Mutating a minibinder against a Single Cache domain-containing protein

The target is a Single Cache domain-containing protein from unclassified Betaproteobacteria, possibly one domain of the full protein.

Target sequence: MKSIYKTCFSLILAVSLPICSVYADHHMSKFGTRAEAKDLLTRAVNLMKHDSDYALLMMSIGRGGFYNKDLYPFCANENGILTGHPFNVGVDLREFTDIDGLKVGELFFKKAKEGKFAEVKYKFERLEEGVLTKQIYTKISFVTKVAKHVCAVGYYVK

Starting binder sequence: SIEELKEAYEELEESYEQIKEIDKLLESGELSEKQIEYYENNKRATKKFIEYTKKRIEKLIEEIKKAQ

Predicted starting complex, target first:
């Protein structure tokens, strides 16, 4: 029990502790790098190939290293609905338009191909521990297709 | 295998503990609307994982019985 308790869900517990939450209110997560984002998407793709239901659940609960720094994988099904996401399960990814009017969701589905990573550059709020910081950054997502899903991991440009 | 079964039980117990901690947070009165939405969604996803894991445990037990 205790060893499992220490894993990815420690981030949720740290946010929840009243004394420790004082530092969590002001604490910005470290920026994930381009290389880390690419590696995370590779690992997500491999798990999706093995057991897509398990992978989507792990993305949604943030376990298995699928929520680290400000990096997380997310996947939408063939109907455009996010089925693996730490905070937006059920949202229609195809409807996503950034603050500059770029139809980001349509680009994700247009560019996603099996066996290779495309890149999409857009504006997005930087997320910290599942909460939007309201600061807008340039985000670059690696995008692919696997197991009939469009999957991505993005990193922020400082 | 027995090791896989142990891992599945550990995942199940961690998931119940996570729901307990989420419920404490939601009852605290200290969360923003966005945090409440996050934890409610996470709780829903964790409940789905519990059901998935229970089915996996049933299958693993059956496999072990057949190997005996």
């Amino acid at each position: 029990m205790k060893s499992i308790y220490k894993t990815c869900f420690s981030l949720i517990l740290a946010v929840s502790l009243p004394i420790c939450s004082v530092y969590a209110d002001h604490h910005m997560s470290k920026f994930g790098t381009r290389a880390e984002a690419k590696d995370l998407l590779t690992r997500a793709v491999n798990l999706m190939k093995h057991d897509s239901d398990y992978a989507l659940l792990m993305m949604s609960i943030g376990r298995g290293g699928f929520y680290n720094k400000d990096l997380y994988p997310f996947c939408a099904n063939e109907n455009g609905i996010l089925t693996g996401h730490p905070f937006n399960v059920g949202v229609d990814l195809r409807e996503f338009t950034d603050i500059d009017g770029l139809k980001v969701g349509e680009l994700f589905f247009k560019k996603a191909k099996e066996g290779k990573f495309a890149e999409v550059k857009y504006k997005f709020e930087r997320l910290e521990e599942g909460v939007l910081t309201k600061q807008i950054y340039t985000k670059i997502s690696f995008v692919t297709k696997v197991a009939k899903h469009v999957c991505a991991v993005g990193y922020y440009v400082k | 295998s027995i090791e896989e079964l142990k891992e599945a039980y550990e995942e199940l117990e961690e998931s119940y503990e996570q729901i307990k901690e989420i419920d404490k947070l939601l009852e605290s009165g200290e969360l923003s609307e966005k945090q409440i939405e996050y934890y409610e969604n996470n709780k829903r996803a964790t409940k789905k994982f519990i059901e998935y894991t229970k089915k996996r445990i049933e299958k693993l037990i059956e496999e072990i019985k057949k190997a005996q």

All structures and binding outcomes here are computed predictions, not experimental measurements.

1. The first mutant of the starting binder, which serves as the baseline, is Glu10→Phe + Glu14→Tyr + Asn42→Asp. In helix 1, Glu10 has no steady target contact and Glu14 forms a salt bridge with target Arg63; Asn42, in helix 2, grazes target Ile12, Ser60 and Ile61. The predicted binding outlook is strongly negative. No reliable pose emerges. Losing the salt bridge may contribute, but the three effects cannot be separated.

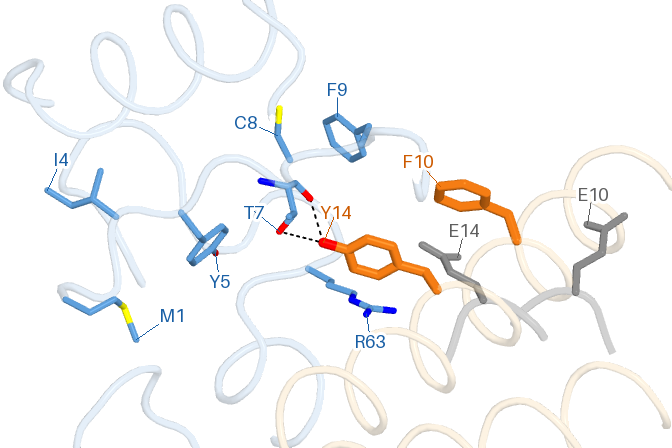
Glu14→Tyr and Glu10→Phe near target Phe9 and Arg63, with old side chains gray, new ones orange and target residues blue. In every panel, a dashed line is a polar contact in that particular model; the discussion ignores those that don't recur across predictions.

2. Ala45→Val enlarges a helix 2 residue that rests against target Ser60. The binder is now predicted to bind less readily. Valine reaches target Ile61 as well, but the pose shifts. Branching so close to the backbone may be awkward here, and the baseline keeps alanine.

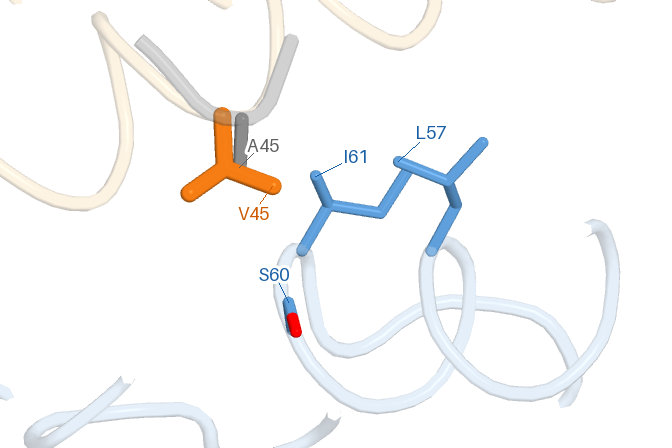
Ala45→Val with target Leu57, Ser60 and Ile61.

3. Glu10→Ile + Glu14→Arg + Lys34→Glu changes two residues without steady contacts and reverses the charge of Glu14, the partner of target Arg63. Computationally, this mutant binds unfavorably compared with the baseline. Its placement is uncertain. Repulsion between the two arginines is plausible, though not tested alone.

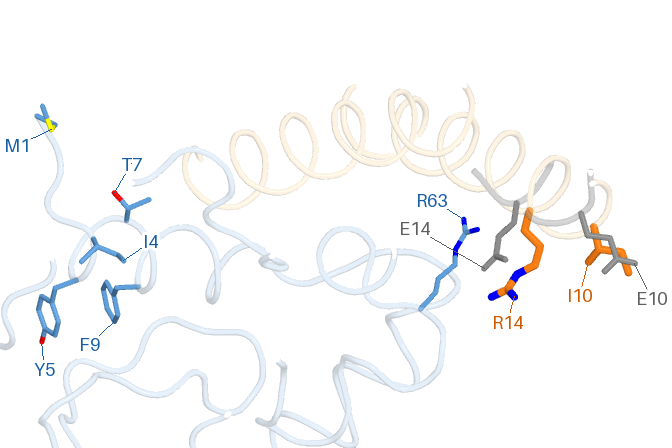
Glu14→Arg and Glu10→Ile near target Phe9 and Arg63.

4. Glu14→Asp keeps the charge that pairs with target Arg63 but shortens the side chain by one carbon. Predicted binding deteriorates versus the baseline. Aspartate only brushes Arg63, the pose shifts, and binder Gln35 loses its packing on target Val131. In this arrangement, the salt bridge seems to need glutamate's reach.

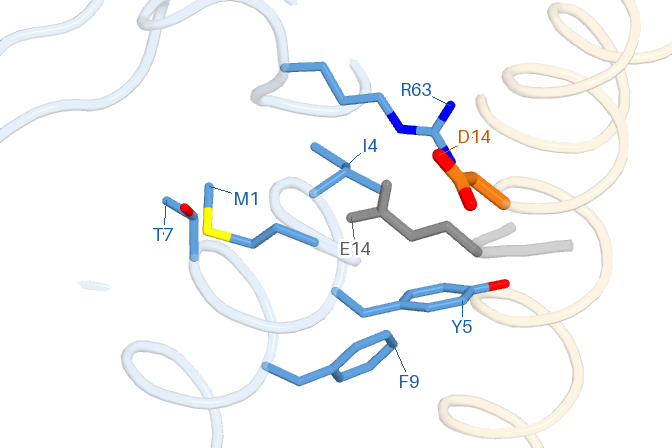
Glu14→Asp near target Phe9 and Arg63.

5. The next mutant is Gln18→Arg + Lys34→Phe + Asn41→Gln. Gln18, in helix 1, lies against target Phe9 and hydrogen-bonds to Arg63; in helix 2, Lys34 has no steady partner and Asn41 just grazes target Phe87. With these mutations, the complex is expected to be much more stable, and the mutant becomes the baseline.

The pose shifts, Arg18 holds no steady contact, and Gln35 leaves target Val131. However, Phe34 packs against target Phe87 and Leu127, while Gln41 hydrogen-bonds to the backbone of target His85, Pro86, Asn88 and Val89 and packs on Phe87 and Val89. The longer amide and the new ring plausibly fasten helix 2 to this loop, although no single mutation can be credited.

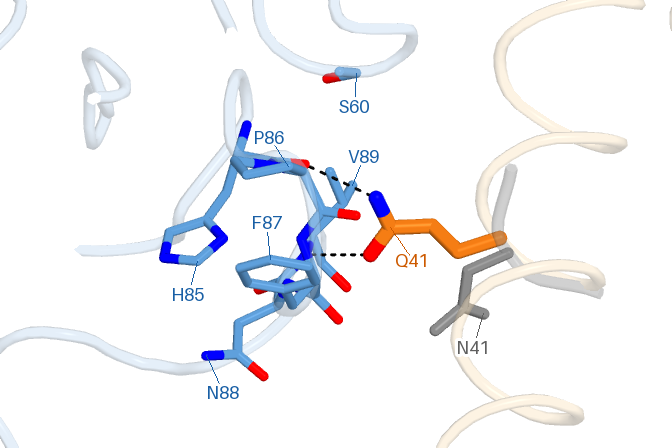
Asn41→Gln with target Ser60 and the stretch from His85 to Val89.

6. Ser15→Asn + Gln41→Met + Phe49→Gly alters three contact sites: Ser15 hydrogen-bonds to target Arg63, Gln41 holds the loop backbone, and Phe49, in helix 2, packs on target Tyr54, Leu57, Met58 and Ile61. The modelled outlook for binding is very poor relative to the baseline. In a different pose, Asn15 has no steady partner, Met41 lies against target Asp53, and Gly49 scarcely meets Tyr54. Losing polar anchors and a large hydrophobic contact together probably accounts for this.

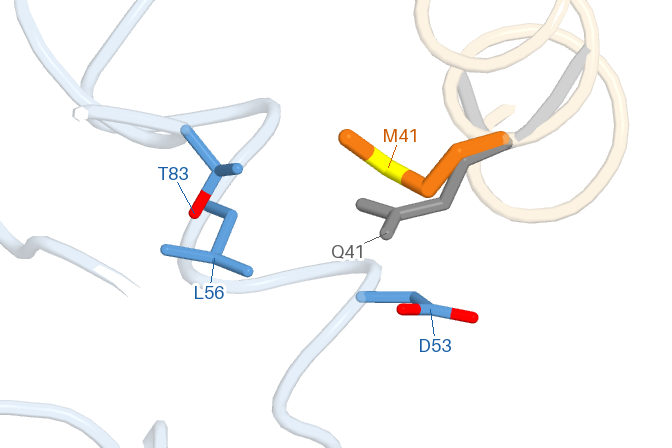
Gln41→Met with target Asp53, Leu56 and Thr83, the old binder laid onto the new pose.

7. Gln41→Glu swaps the amide that bonds to the target's loop backbone for a carboxylate of nearly the same shape. The binder is predicted to bind far less readily. No dependable pose is found. Glutamine both donates and accepts hydrogen bonds, whereas charged glutamate only accepts, so it probably cannot satisfy the backbone carbonyls. Burying its charge would also be costly.

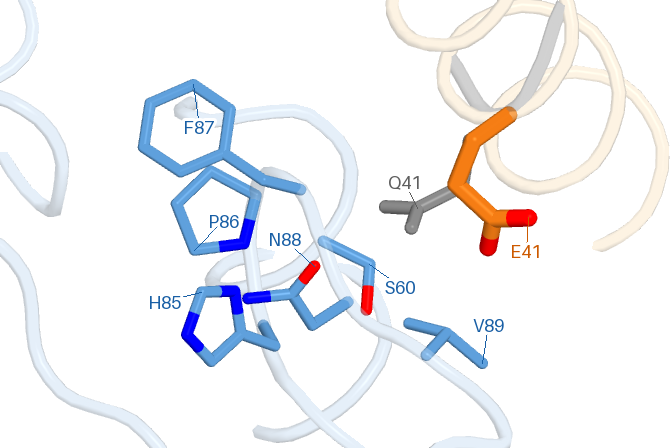
Gln41→Glu with target Ser60 and His85 to Val89, the mutant laid onto the baseline's pose.

8. Ser32→Asn + Ala45→Ser + Tyr52→His combines a loop position without steady contacts and two helix 2 positions. Ala45 rests on target Ser60, and Tyr52 hydrogen-bonds to target Asp51 while packing on Tyr54 and Leu57. In the computation, this mutant compares very unfavorably with the baseline. The model cannot place it with confidence. More polar side chains at two packing sites may be responsible, but neither is isolated.

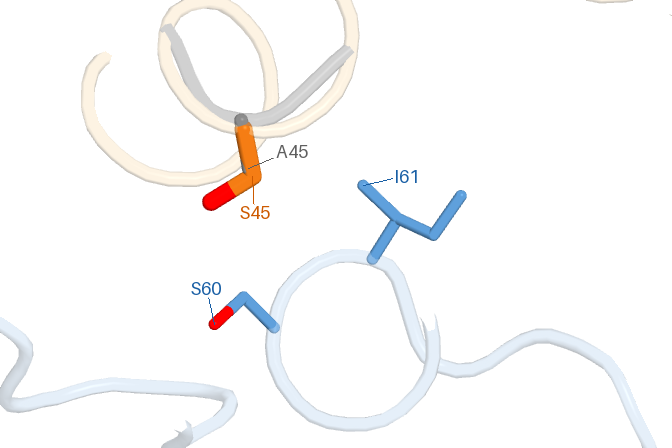
Ala45→Ser with target Ser60 and Ile61, the mutant laid onto the baseline's pose.

9. Phe49→His exchanges the ring that covers target Tyr54, Leu57, Met58 and Ile61. Predicted binding falls sharply from the baseline. No reliable pose remains. Histidine is aromatic but smaller and more polar, and this largely hydrophobic patch probably offers little to repay stripping water from its nitrogens.

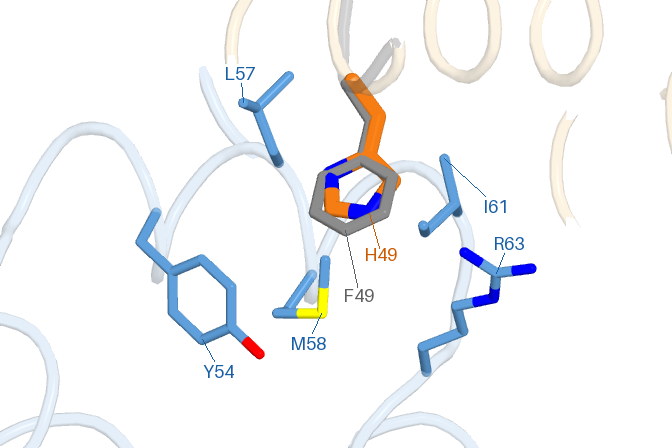
Phe49→His with target Tyr54, Leu57, Met58, Ile61 and Arg63, the mutant laid onto the baseline's pose.

10. Thr46→Tyr puts a large ring at a helix 2 position that only skims target Ile61. The resulting complex is expected to be much less stable. Its geometry is uncertain, so crowding is only a guess, but a light contact need not mean there is room to grow.

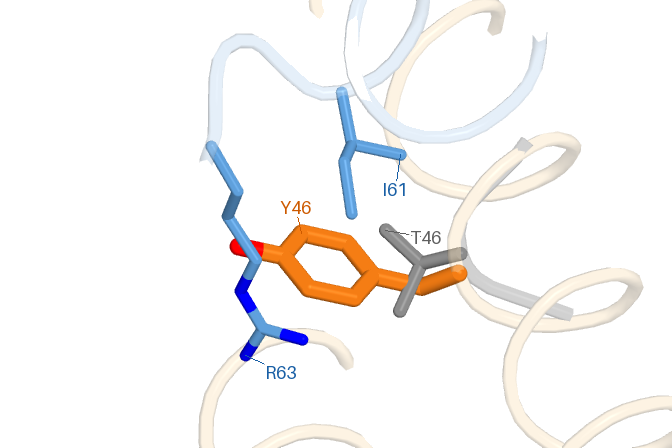
Thr46→Tyr with target Ile61 and Arg63, the mutant laid onto the baseline's pose.

11. Ala45→Gly + Lys48→Glu + Tyr52→His runs along one face of helix 2. Ala45 packs on target Ser60, Lys48 grazes Leu57, and Tyr52 engages Asp51, Tyr54 and Leu57. The computed binding outlook is strongly negative. Gly45 makes only slight contact with target Leu57 and Ile61, and Glu48 still grazes Leu57. His52 keeps the packing but lacks the hydrogen bond to Asp51. That loss, the missing methyl at position 45 and glycine's tendency to loosen helices could all contribute.

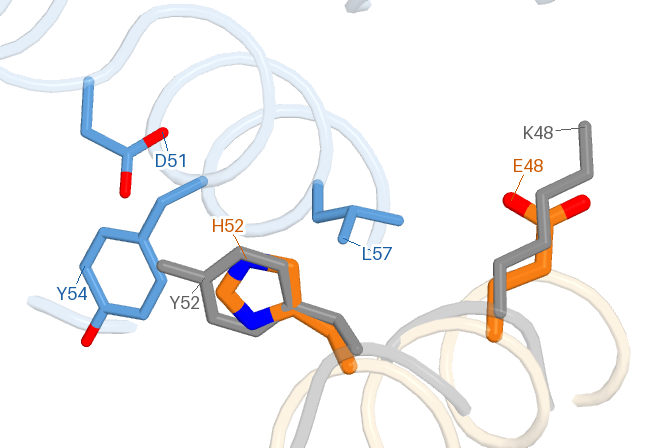
Tyr52→His and Lys48→Glu with target Asp51, Tyr54 and Leu57.

12. The next mutant is Glu14→Asp + Gln35→Phe + Gln41→Lys. In the present baseline, Glu14 only brushes target Arg63 and Gln35 only brushes Gly130, while Gln41 grips the loop backbone. The binder is predicted to engage the target far less readily. It takes a different pose, in which Asp14 forms a salt bridge with target Arg63, Phe35 skims Val89 and Gly90, and Lys41 lies against Asp53. The salt bridge apparently cannot offset the other changes, including the loss of Gln41's hydrogen bonds.

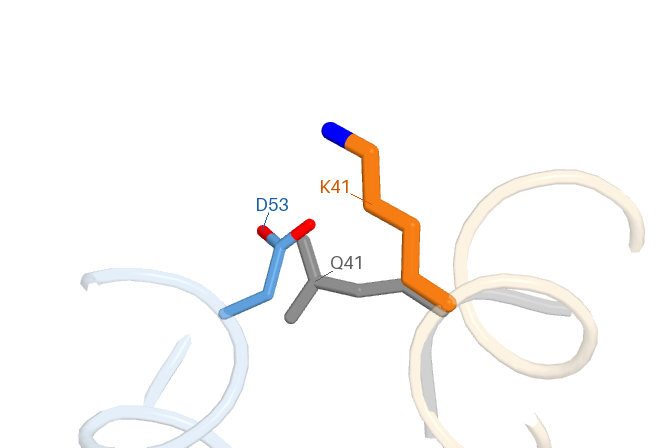
Gln41→Lys with target Asp53, the old binder laid onto the new pose.

13. Phe34→Lys + Ile36→Lys + Ala45→Phe replaces the ring packed on target Phe87 and Leu127, a helix 2 residue with no steady contact, and the methyl against target Ser60. Computed binding is much less favorable than the baseline's. The binder settles differently: Lys34 grazes target Ile99 and Asp100, Lys36 has no steady partner, and Phe45 packs on Val91, Glu95 and Phe96. Removing one ring, or forcing another into limited space, may dislodge the helix.

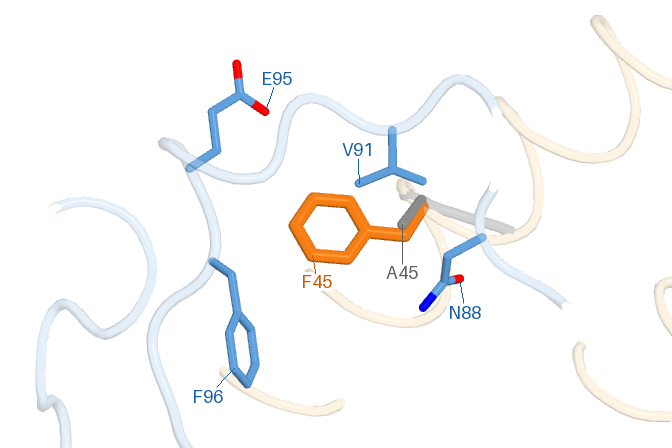
Ala45→Phe with target Asn88, Val91, Glu95 and Phe96, the old binder laid onto the new pose.

14. Gln35→Met makes a helix 2 residue nonpolar where it lightly touches target Gly130. Predicted binding deteriorates greatly versus the baseline. No trustworthy pose results, and so slight an original contact does not explain the size of the effect.

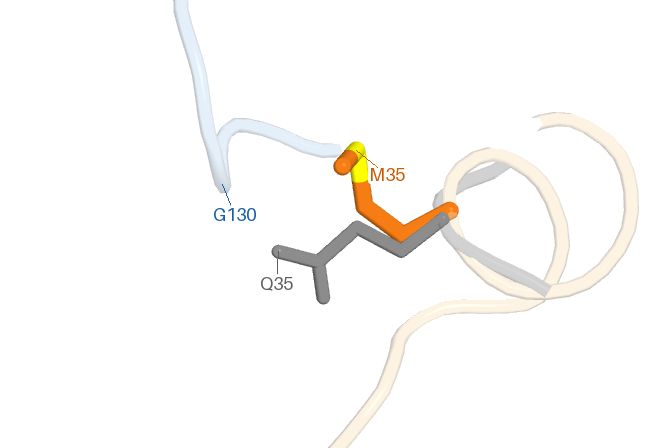
Gln35→Met with target Gly130, the mutant laid onto the baseline's pose.

15. Phe49→Ile offers an aliphatic side chain to target Tyr54, Leu57, Met58 and Ile61 in place of the ring. The complex is expected to be far less stable. The pose is again uncertain. Taken with the histidine and glycine mutants, this suggests that the patch needs both the breadth and the nonpolar character of phenylalanine.

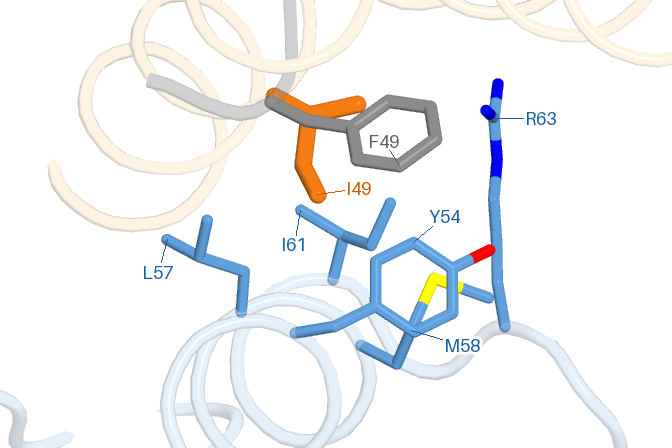
Phe49→Ile with target Tyr54, Leu57, Met58, Ile61 and Arg63.

16. Ala45→Met lengthens the side chain that rests on target Ser60. The predicted binding outlook is positive, and the mutation is kept. Met45 retains Ser60 and also reaches target Val89, in the loop that binder Gln41 holds. A flexible, unbranched chain can probably span this gap where glycine and serine are too short and valine and phenylalanine fit awkwardly. Of those, only valine was tested alone, and on the starting binder.

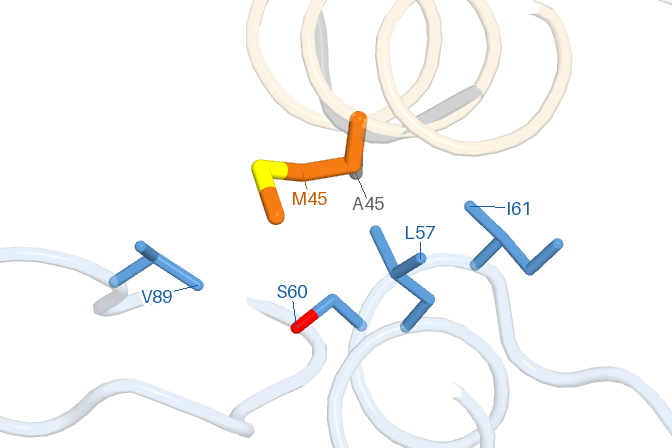
Ala45→Met with target Leu57, Ser60, Ile61 and Val89, the old binder laid onto the new pose.

The best design carries Gln18→Arg + Lys34→Phe + Asn41→Gln + Ala45→Met. It is predicted to bind far better than the starting binder, with a confidently modelled interface.

Final binder sequence: SIEELKEAYEELEESYERIKEIDKLLESGELSEFQIEYYEQNKRMTKKFIEYTKKRIEKLIEEIKKAQ

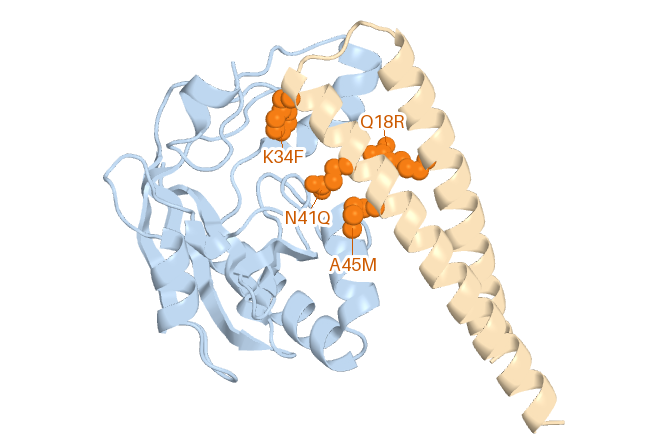
The final complex, with the target pale blue, the binder pale orange and side chains that differ from the start as orange spheres.

The predictions favor a binder whose second helix joins two regions of the target. On the helical patch of Tyr54, Leu57, Met58 and Ile61, they favor a broad nonpolar ring, binder Phe49, with Tyr52 alongside to hydrogen-bond to target Asp51. At the target loop from His85 to Val89, they favor a long neutral amide, binder Gln41, to pair with the backbone. Between these regions, binder position 45 does best with flexible methionine, touching target Ser60 and Val89.

Binder Phe34 and Tyr38 add aromatic packing on target Phe87, and Asn42 bonds to the backbone of target Ile61. From helix 1, Glu11 and Ser15 hydrogen-bond to target Tyr54 and Arg63, respectively. None of these supporting residues is tested alone.

The predictions disfavor a charge at binder position 41, a smaller or more polar side chain at 49, valine at 45 and a bulky ring at 46. They also favor leaving Glu14 and Gln35 unchanged, although both touch the target only lightly once the binder engages the loop.